The target is the hydrogenase maturation factor HypA from Candidatus Venteria ishoeyi: MHELAICQALIQQLETISRAHQQATIAVVHLQMGPLSGVVPALLADAFPIASAGTSAQDALLKITEGPLRVRCSTCGAETDARINKLICGACGDWHTTLISGDELLLERVELDVDDS

The starting binder is a nanobody (VHH): QVQLVESGGGLVQAGGSLRLSCAVSGRTSDVYNMGWFRQAPGKEREFVATINLILGSTLYADSVKGRFTISRDTAKNMVFLQMNSLKIEDTALYYCAVGRLRLGSDGRRESDYEYWGQGTQVTVSS

Predicted complex (target, then binder):
């Protein structure tokens, strides 16, 4: 399952972060998800408890926010917002565009239960 | 706000070695990937190497694999590129880049990086 494999990769990162902070418990994981990431948020949220079981992140809250979908126009050079099924320039309407954001899944922030700063 | 300063470029004969350094300063708490890119005159900027700062895993462009090594010093917030067996075709402006962790990406694309240095010139002569 694509979403489970992503969660397993995320847990690998979270475990490394936990070890670097005296085995701190992971409290909140903030993800930003692009609309074209190929990841379904509900499936990711369902997979996370499975992948995190028995780890420092097993009780962590997974917070997912939607990232922007933006394109760069090869004709006019503008960078504008686009729609998932209509990747055209918002300034001039040309469809010769390159995706500049919207296909990524970002680890934005990790909150730990122990503040050892 | 993250600032990057590259250093260590210069003129070197083919077959020689150089070590590039990238000093990273500012707010670095969410920086998870560091990479090197290069741009030869008249060409598009291309991927050279990347390192995942959490896992320590690395990836290299095929053209430099076995000759270049990316490494880090987390205590000093520095990333290095050791370049051995340099060839004339390695001549380029070398950029250091850093970014947030992108799950499902291998760090090869320019869009994987949010902050870029100004570049340091490497010139390889025969």
């Amino acid at each position: 399952m694509h979403e489970l494999a992503i969660c397993q990769a995320l847990i690998q990162q979270l475990e490394t972060i936990s070890r670097a902070h005296q085995q701190a418990t992971i409290a909140v994981v903030h993800l930003q998800m692009g609309p074209l990431s190929g990841v379904v948020p509900a499936l990711l949220a369902d997979a996370f408890p499975i992948a995190s079981a028995g780890t420092s992140a097993q009780d962590a809250l997974l917070k997912i926010t939607e990232g922007p979908l933006r394109v760069r126009c090869s004709t006019c050079g503008a960078e504008t917002d686009a729609r998932i099924n209509k990747l055209i320039c918002g300034a001039c309407g040309d469809w010769h565009t390159t995706l500049i954001s919207g296909d990524e899944l970002l680890l934005e922030r990790v909150e730990l239960d122990v503040d050892d700063s | 706000q993250v600032q990057l300063v590259e250093s260590g470029g210069g003129l070197v004969q083919a077959g020689g070695s150089l070590r590039l350094s990238c000093a990273v300063s500012g707010r670095t708490s969410d920086v998870y990937n560091m990479g090197w890119f290069r741009q030869a005159p008249g060409k598009e900027r291309e991927f050279v190497a990347t390192i995942n700062l959490i896992l320590g895993s690395t990836l290299y462009a095929d053209s430099v694999k076995g000759r270049f090594t990316i490494s880090r010093d987390t205590a000093k917030n520095m990333v290095f590129l050791q370049m051995n067996s340099l060839k004339i075709e390695d001549t380029a402006l070398y950029y250091c880049a850093v970014g947030r962790l992108r799950l499902g990406s291998d760090g090869r694309r320019e869009s994987d990086y949010e902050y870029w240095g100004q570049g340091t010139q490497v010139t390889v002569s025969s």

The site combines a HypA helix, bearing Ile6, Leu10, Gln12, Gln13, Thr16 and Ile17, with a strand running through Leu105, Leu106, Leu107 and Glu108, which follows a loop containing Asp103 and Glu104. The nanobody's CDR3 loop lies along the strand, CDR2 rests on the helix, and CDR1 reaches the target's Leu107. Residues are numbered sequentially along each chain, not by an antibody scheme. All structures and binding changes here are computed, not measured.

Does the Leu101→Tyr variant enhance binding of the nanobody to HypA?

Result: No, it is predicted to reduce binding. The binder's Leu101, in CDR3, packs against the target's Gln13 and Leu107 and shares a backbone hydrogen bond with Leu107. The tyrosine variant cannot be placed reliably, perhaps because the ring is too bulky for the space between helix and strand.

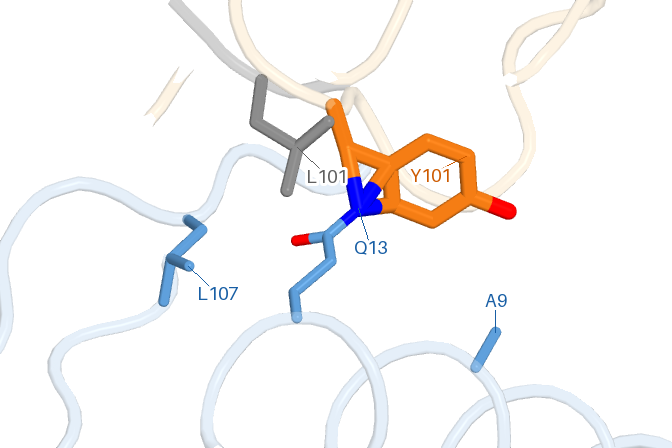
Leu101→Tyr beside the target's Ala9, Gln13 and Leu107, with the old side chain gray, the new one orange and target residues blue. Throughout, dashed lines are the polar contacts of just the one model drawn; only those that persist from model to model count as bonds in the text.

Will Leu55→Val let the binder engage the target more strongly?

Result: No, less strongly, according to the model. Leu55 in the binder's CDR2 lies against Gln12 and Gln13 of the target helix. With valine, no dependable pose emerges; the shorter side chain may not reach the helix as well.

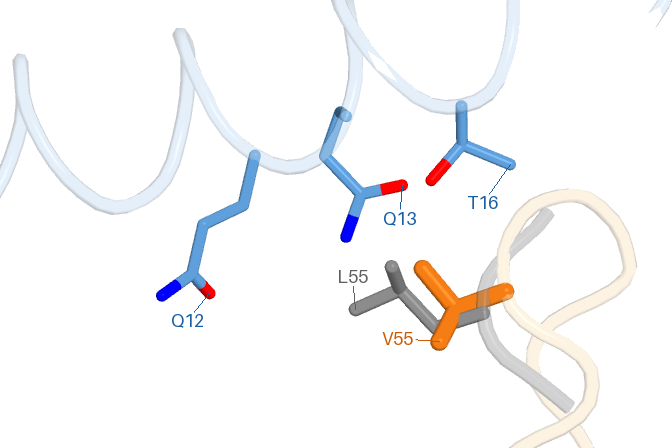
Leu55→Val with the target's Gln12, Gln13 and Thr16.

What does Leu103→Phe do to the interaction with the target?

Result: It is expected to loosen it. The binder's Leu103, in CDR3, nestles among the target's Ile6, Leu10 and Leu105 and hydrogen bonds to Leu105, backbone to backbone. Phenylalanine leaves the pose uncertain. It is hydrophobic too, so its broad, rigid shape is a plausible cause.

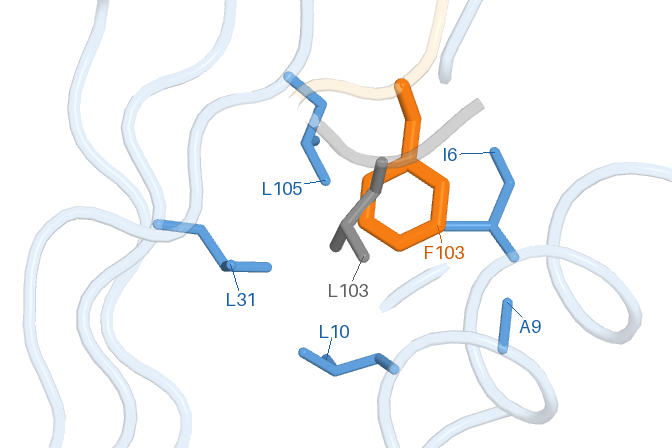
Leu103→Phe among the target's Ile6, Leu10, Leu31 and Leu105.

Does the Ile54→Thr variant weaken or strengthen the association with HypA?

Result: It weakens the predicted association. The binder's Ile54, in CDR2, covers Gln13, Thr16 and Ile17 on the target helix, whereas the variant has no clear placement. Threonine is smaller and more polar, so it probably makes a poorer partner for the target's Ile17.

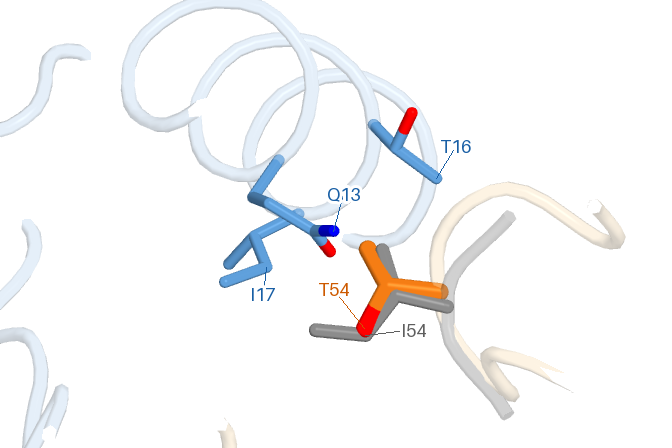
Ile54→Thr against the target's Gln13, Thr16 and Ile17.

Does Tyr32→Leu enhance binding?

Result: No, computed binding falls. Tyr32 in the binder's CDR1 leans on the target's Leu107. With leucine the model cannot settle on a complex, which suggests that hydrophobic character alone does not replace tyrosine.

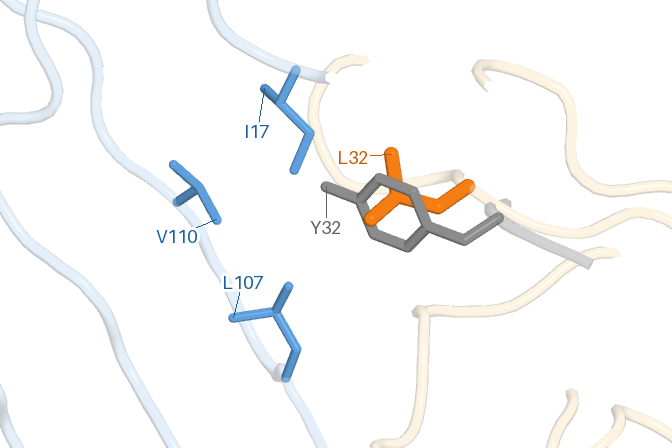
Tyr32→Leu near the target's Ile17, Leu107 and Val110.

Will Arg102→Gly give a stronger hold on the target?

Result: No, a weaker one is predicted. The binder's Arg102, in CDR3, stretches over the target's Glu104 and Leu106, and the glycine variant has no trustworthy pose. Glycine removes both the long side chain and a positive charge near an acidic loop, and it may also make CDR3 too flexible.

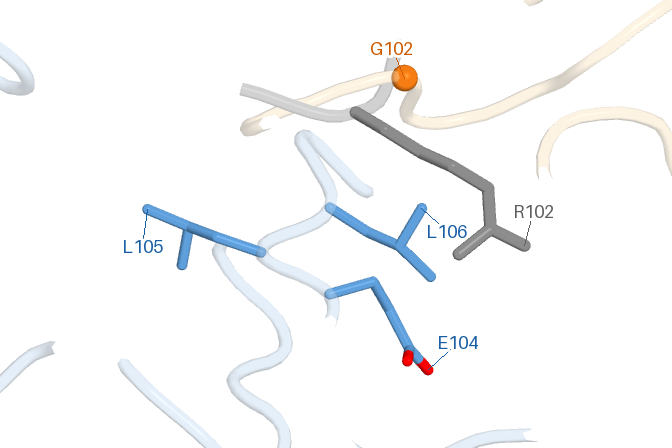
Arg102→Gly, laid onto the earlier design's pose, with the target's Glu104, Leu105 and Leu106.

How does Leu103→Met affect the interaction?

Result: It loosens the modelled interaction. Methionine is near leucine in size, yet the binder's fit against the target's Ile6, Leu10 and Leu105 gives way to an uncertain placement. This hollow may prefer leucine's compact branching to a flexible chain.

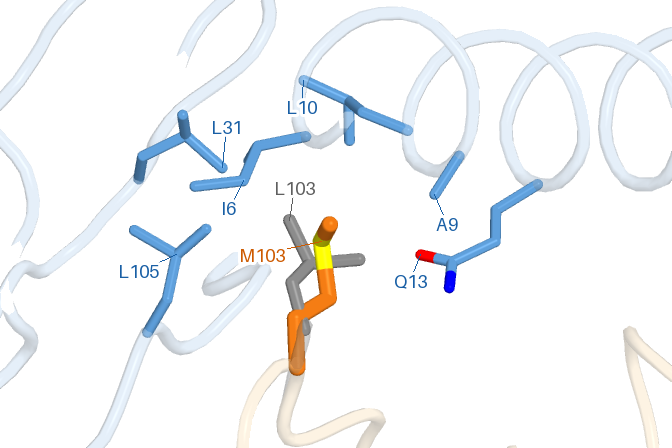
Leu103→Met among the target's Ile6, Leu10, Leu31 and Leu105.

Does Leu103→Asn weaken or strengthen the association?

Result: The prediction is that it weakens it. Asparagine roughly keeps the outline of the binder's leucine, but its polar amide would find few partners among the target's Ile6, Leu10 and Leu105. No reliable pose is found, so the position seems to need both the shape and the hydrophobicity of leucine.

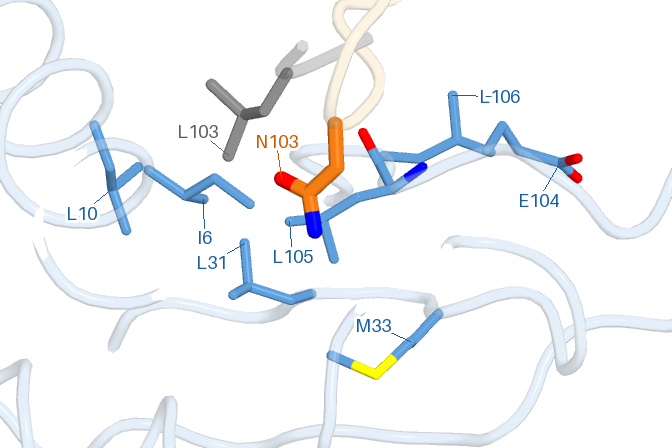
Leu103→Asn, laid onto the earlier design's pose, with the target's Ile6, Leu10 and Leu105.

Does the Arg100→Phe variant enhance binding to HypA?

Result: No, it reduces predicted binding. The binder's Arg100, in CDR3, rests on the target's Leu106 and forms a salt bridge with Glu108. The variant's placement is doubtful. Phenylalanine cannot pair with a carboxylate, which may matter in this particular design.

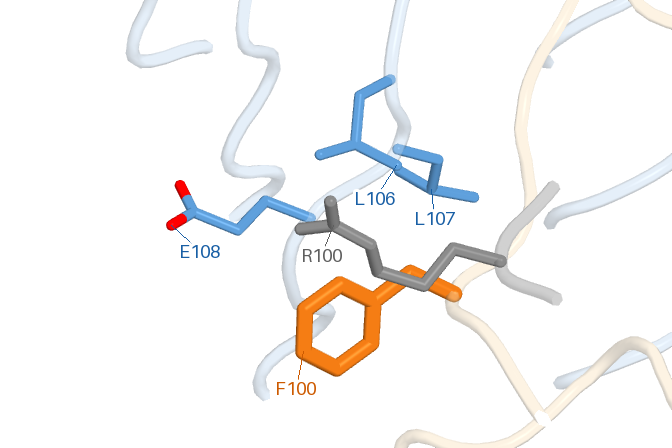
Arg100→Phe beside the target's Leu106, Leu107 and Glu108.

Will Tyr32→Phe let the binder engage HypA more strongly?

Result: No, less strongly in the model. The mutation keeps the binder's ring that meets the target's Leu107 and removes only the hydroxyl, yet the pose becomes unreliable. The hydroxyl seems to matter, though that packing contact does not show why.

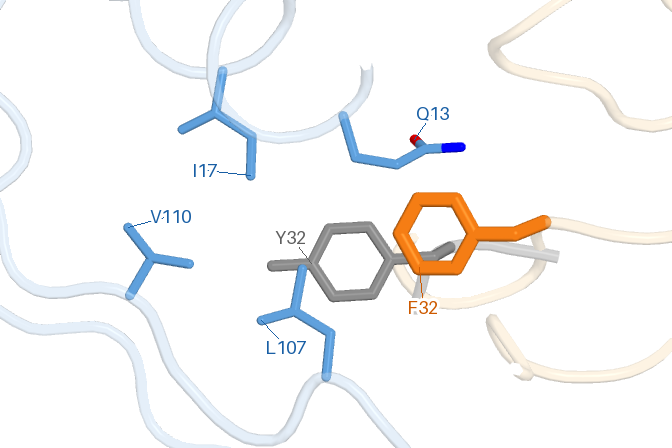
Tyr32→Phe near the target's Gln13, Ile17, Leu107 and Val110.

What does Asp30→Ser do to the interaction?

Result: It is predicted to tighten it, and this variant becomes the best design so far. The binder's position 30, in CDR1, only grazes the target's Glu108 with either side chain. Elsewhere, the binder's Leu55 gains packing on the target's Thr16, and its Arg100 on Glu108. Removing a negative charge near that glutamate may ease repulsion and let the loops settle closer.

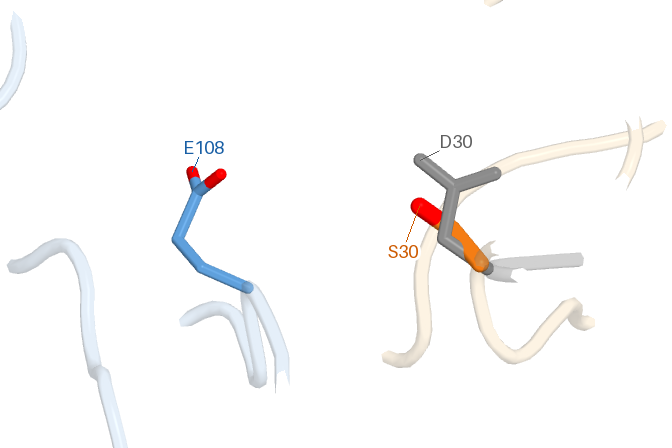
Asp30→Ser next to the target's Glu108.

With Ser30 in place, does Arg100→Pro weaken or strengthen the association?

Result: It greatly weakens the computed association. Here the binder's Arg100 packs on the target's Leu106 and Glu108 and pairs with the charge of Glu108. Proline gives up that charge and constrains the backbone, and no convincing pose remains. This design may rely on the arginine to position CDR3.

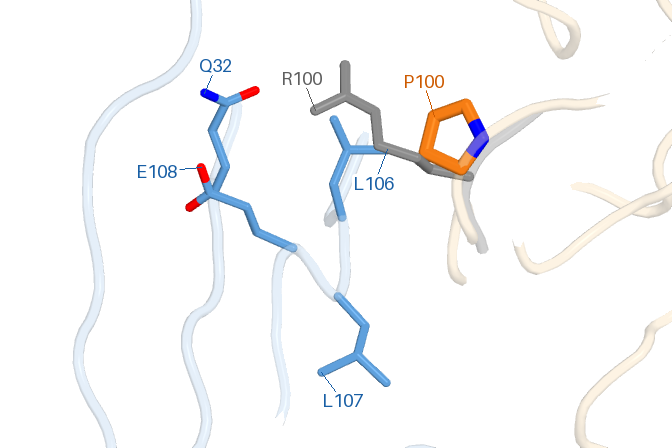
Arg100→Pro with the target's Gln32, Leu106, Leu107 and Glu108.

Does Val31→Thr enhance binding over the best design so far?

Result: No, predicted binding drops sharply. The binder's Val31, in CDR1, has no steady contact with HypA, yet exchanging a methyl for a hydroxyl leaves the complex poorly defined. The contacts do not explain this; valine may help shape its own loop.

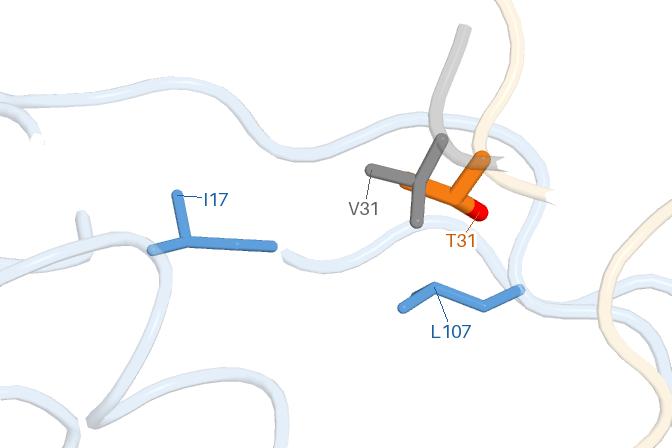
Val31→Thr near the target's Ile17 and Leu107.

Will Leu103→Phe let the Ser30 design engage the target more strongly?

Result: No, it is expected to engage far less strongly. The binder's Leu103 still sits among the target's Ile6, Leu10 and Leu105, and phenylalanine again yields no secure placement. The ring seems no better suited to the hollow than before.

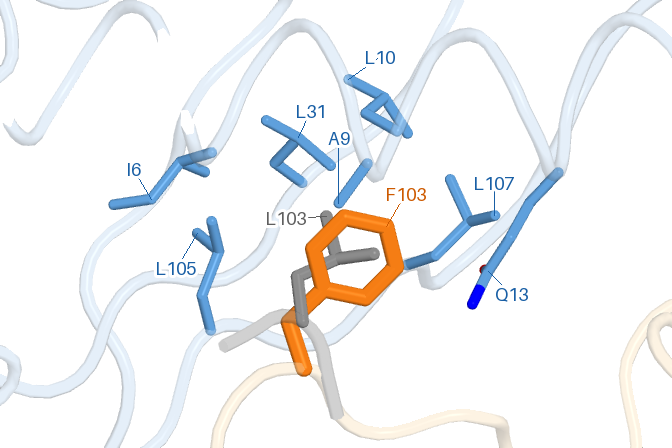
Leu103→Phe among the target's Ile6, Leu10, Leu105 and Leu107.

What does Gly107→Thr do to the interaction with HypA?

Result: It tightens the predicted interaction, and Thr107 joins Ser30 in the best design so far. Neither residue at this CDR3 position touches the target steadily. The binder's Tyr32 now packs on the target's Arg109 and hydrogen bonds to the backbone of Val110, and the binder's Arg100 hydrogen bonds to the target's Gln32. A salt bridge from the binder's Arg102 to the target's Glu104 is lost. Threonine may act indirectly, by stiffening the loop.

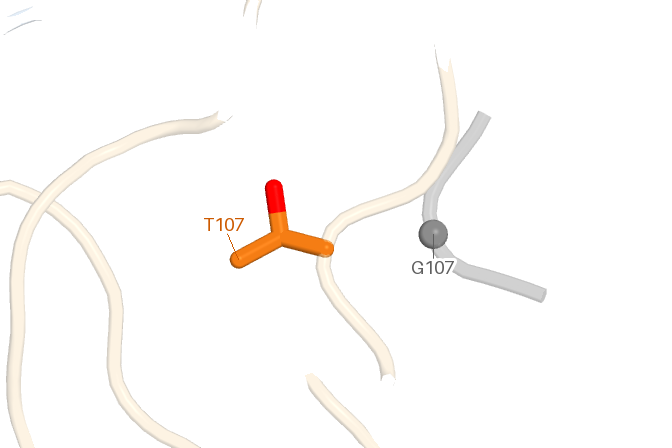
Gly107→Thr, with no target residue close enough to be drawn.

In the design carrying Ser30 and Thr107, does Arg100→Pro weaken or strengthen the association?

Result: It does neither to any notable degree in the model, so arginine stays. The binder's proline keeps the packing on the target's Leu106 but loses arginine's packing on Glu108 and its hydrogen bond to Gln32. Meanwhile, the binder's Ser30 gains a hydrogen bond to the backbone of Glu108. That bond, or a steadier CDR3, may explain why a mutation that was so costly earlier is now tolerated.

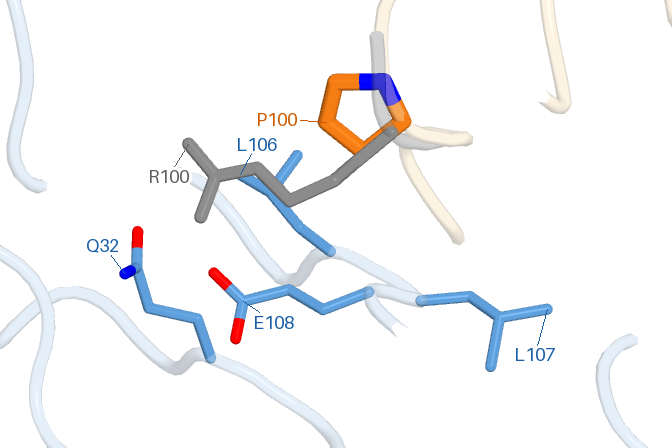
Arg100→Pro beside the target's Gln32, Leu106, Leu107 and Glu108.

Does the Asn33→Glu variant enhance binding to the target?

Result: Yes, it greatly enhances predicted binding, and the mutation is kept. The binder's position 33, in CDR1, makes no steady target contact before or after. Instead, the binder's framework Glu44 gains a salt bridge with the target's Arg72, and the binder's Arg109 packs on the target's Leu99 and hydrogen bonds to its backbone. Glutamate may reposition CDR3 from within the nanobody, but the contacts do not establish how.

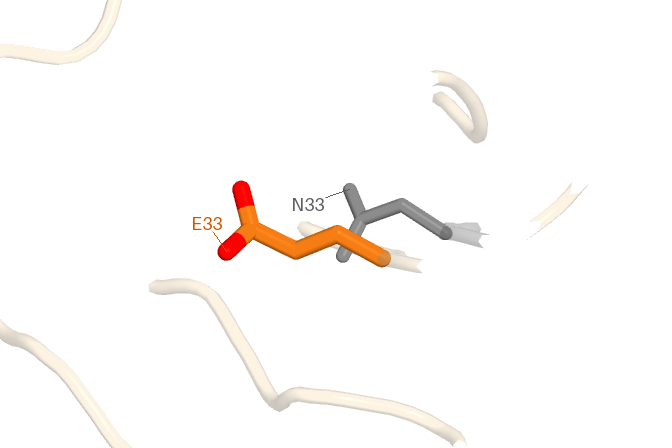
Asn33→Glu, with no target residue near enough to be shown.

The best design overall carries Asp30→Ser, Gly107→Thr and Asn33→Glu. It has a confidently modelled interface and is predicted to bind far better than the starting nanobody.

Its sequence is: QVQLVESGGGLVQAGGSLRLSCAVSGRTSSVYEMGWFRQAPGKEREFVATINLILGSTLYADSVKGRFTISRDTAKNMVFLQMNSLKIEDTALYYCAVGRLRLGSDTRRESDYEYWGQGTQVTVSS

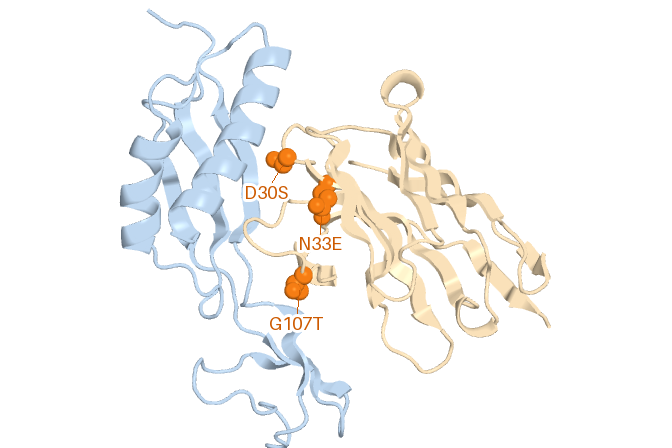
The whole final complex, with the target pale blue, the binder pale orange and the side chains that differ from the start as orange spheres.

What does HypA want from a binder?

The predictions favor a CDR3 that pairs backbone to backbone with the target's Leu105 and Leu107, using leucines at binder positions 103 and 101 to pack between strand and helix. On the helix, they favor sizeable aliphatic side chains at binder positions 54 and 55. They also favor tyrosine at binder position 32, which meets the target's Leu107, Arg109 and Val110.

The target's acidic residues suit arginine: in the final model, the binder's Arg102 and Arg109 pair with the target's Asp103, and its Arg100 with Glu108. The need for Arg100 depends on the rest of the design. The gains come from the edge of the interface and beyond, with a small neutral serine at binder position 30, glutamate at 33 and threonine at 107.

In the binder, the predictions argue against aromatic rings at 101 or 103, methionine or asparagine at 103, smaller side chains at 54 or 55, glycine at 102 and replacing Tyr32. They also disfavor an acid at 30, close to the target's Glu108, and threonine at 31, even though that position has no steady contact with HypA.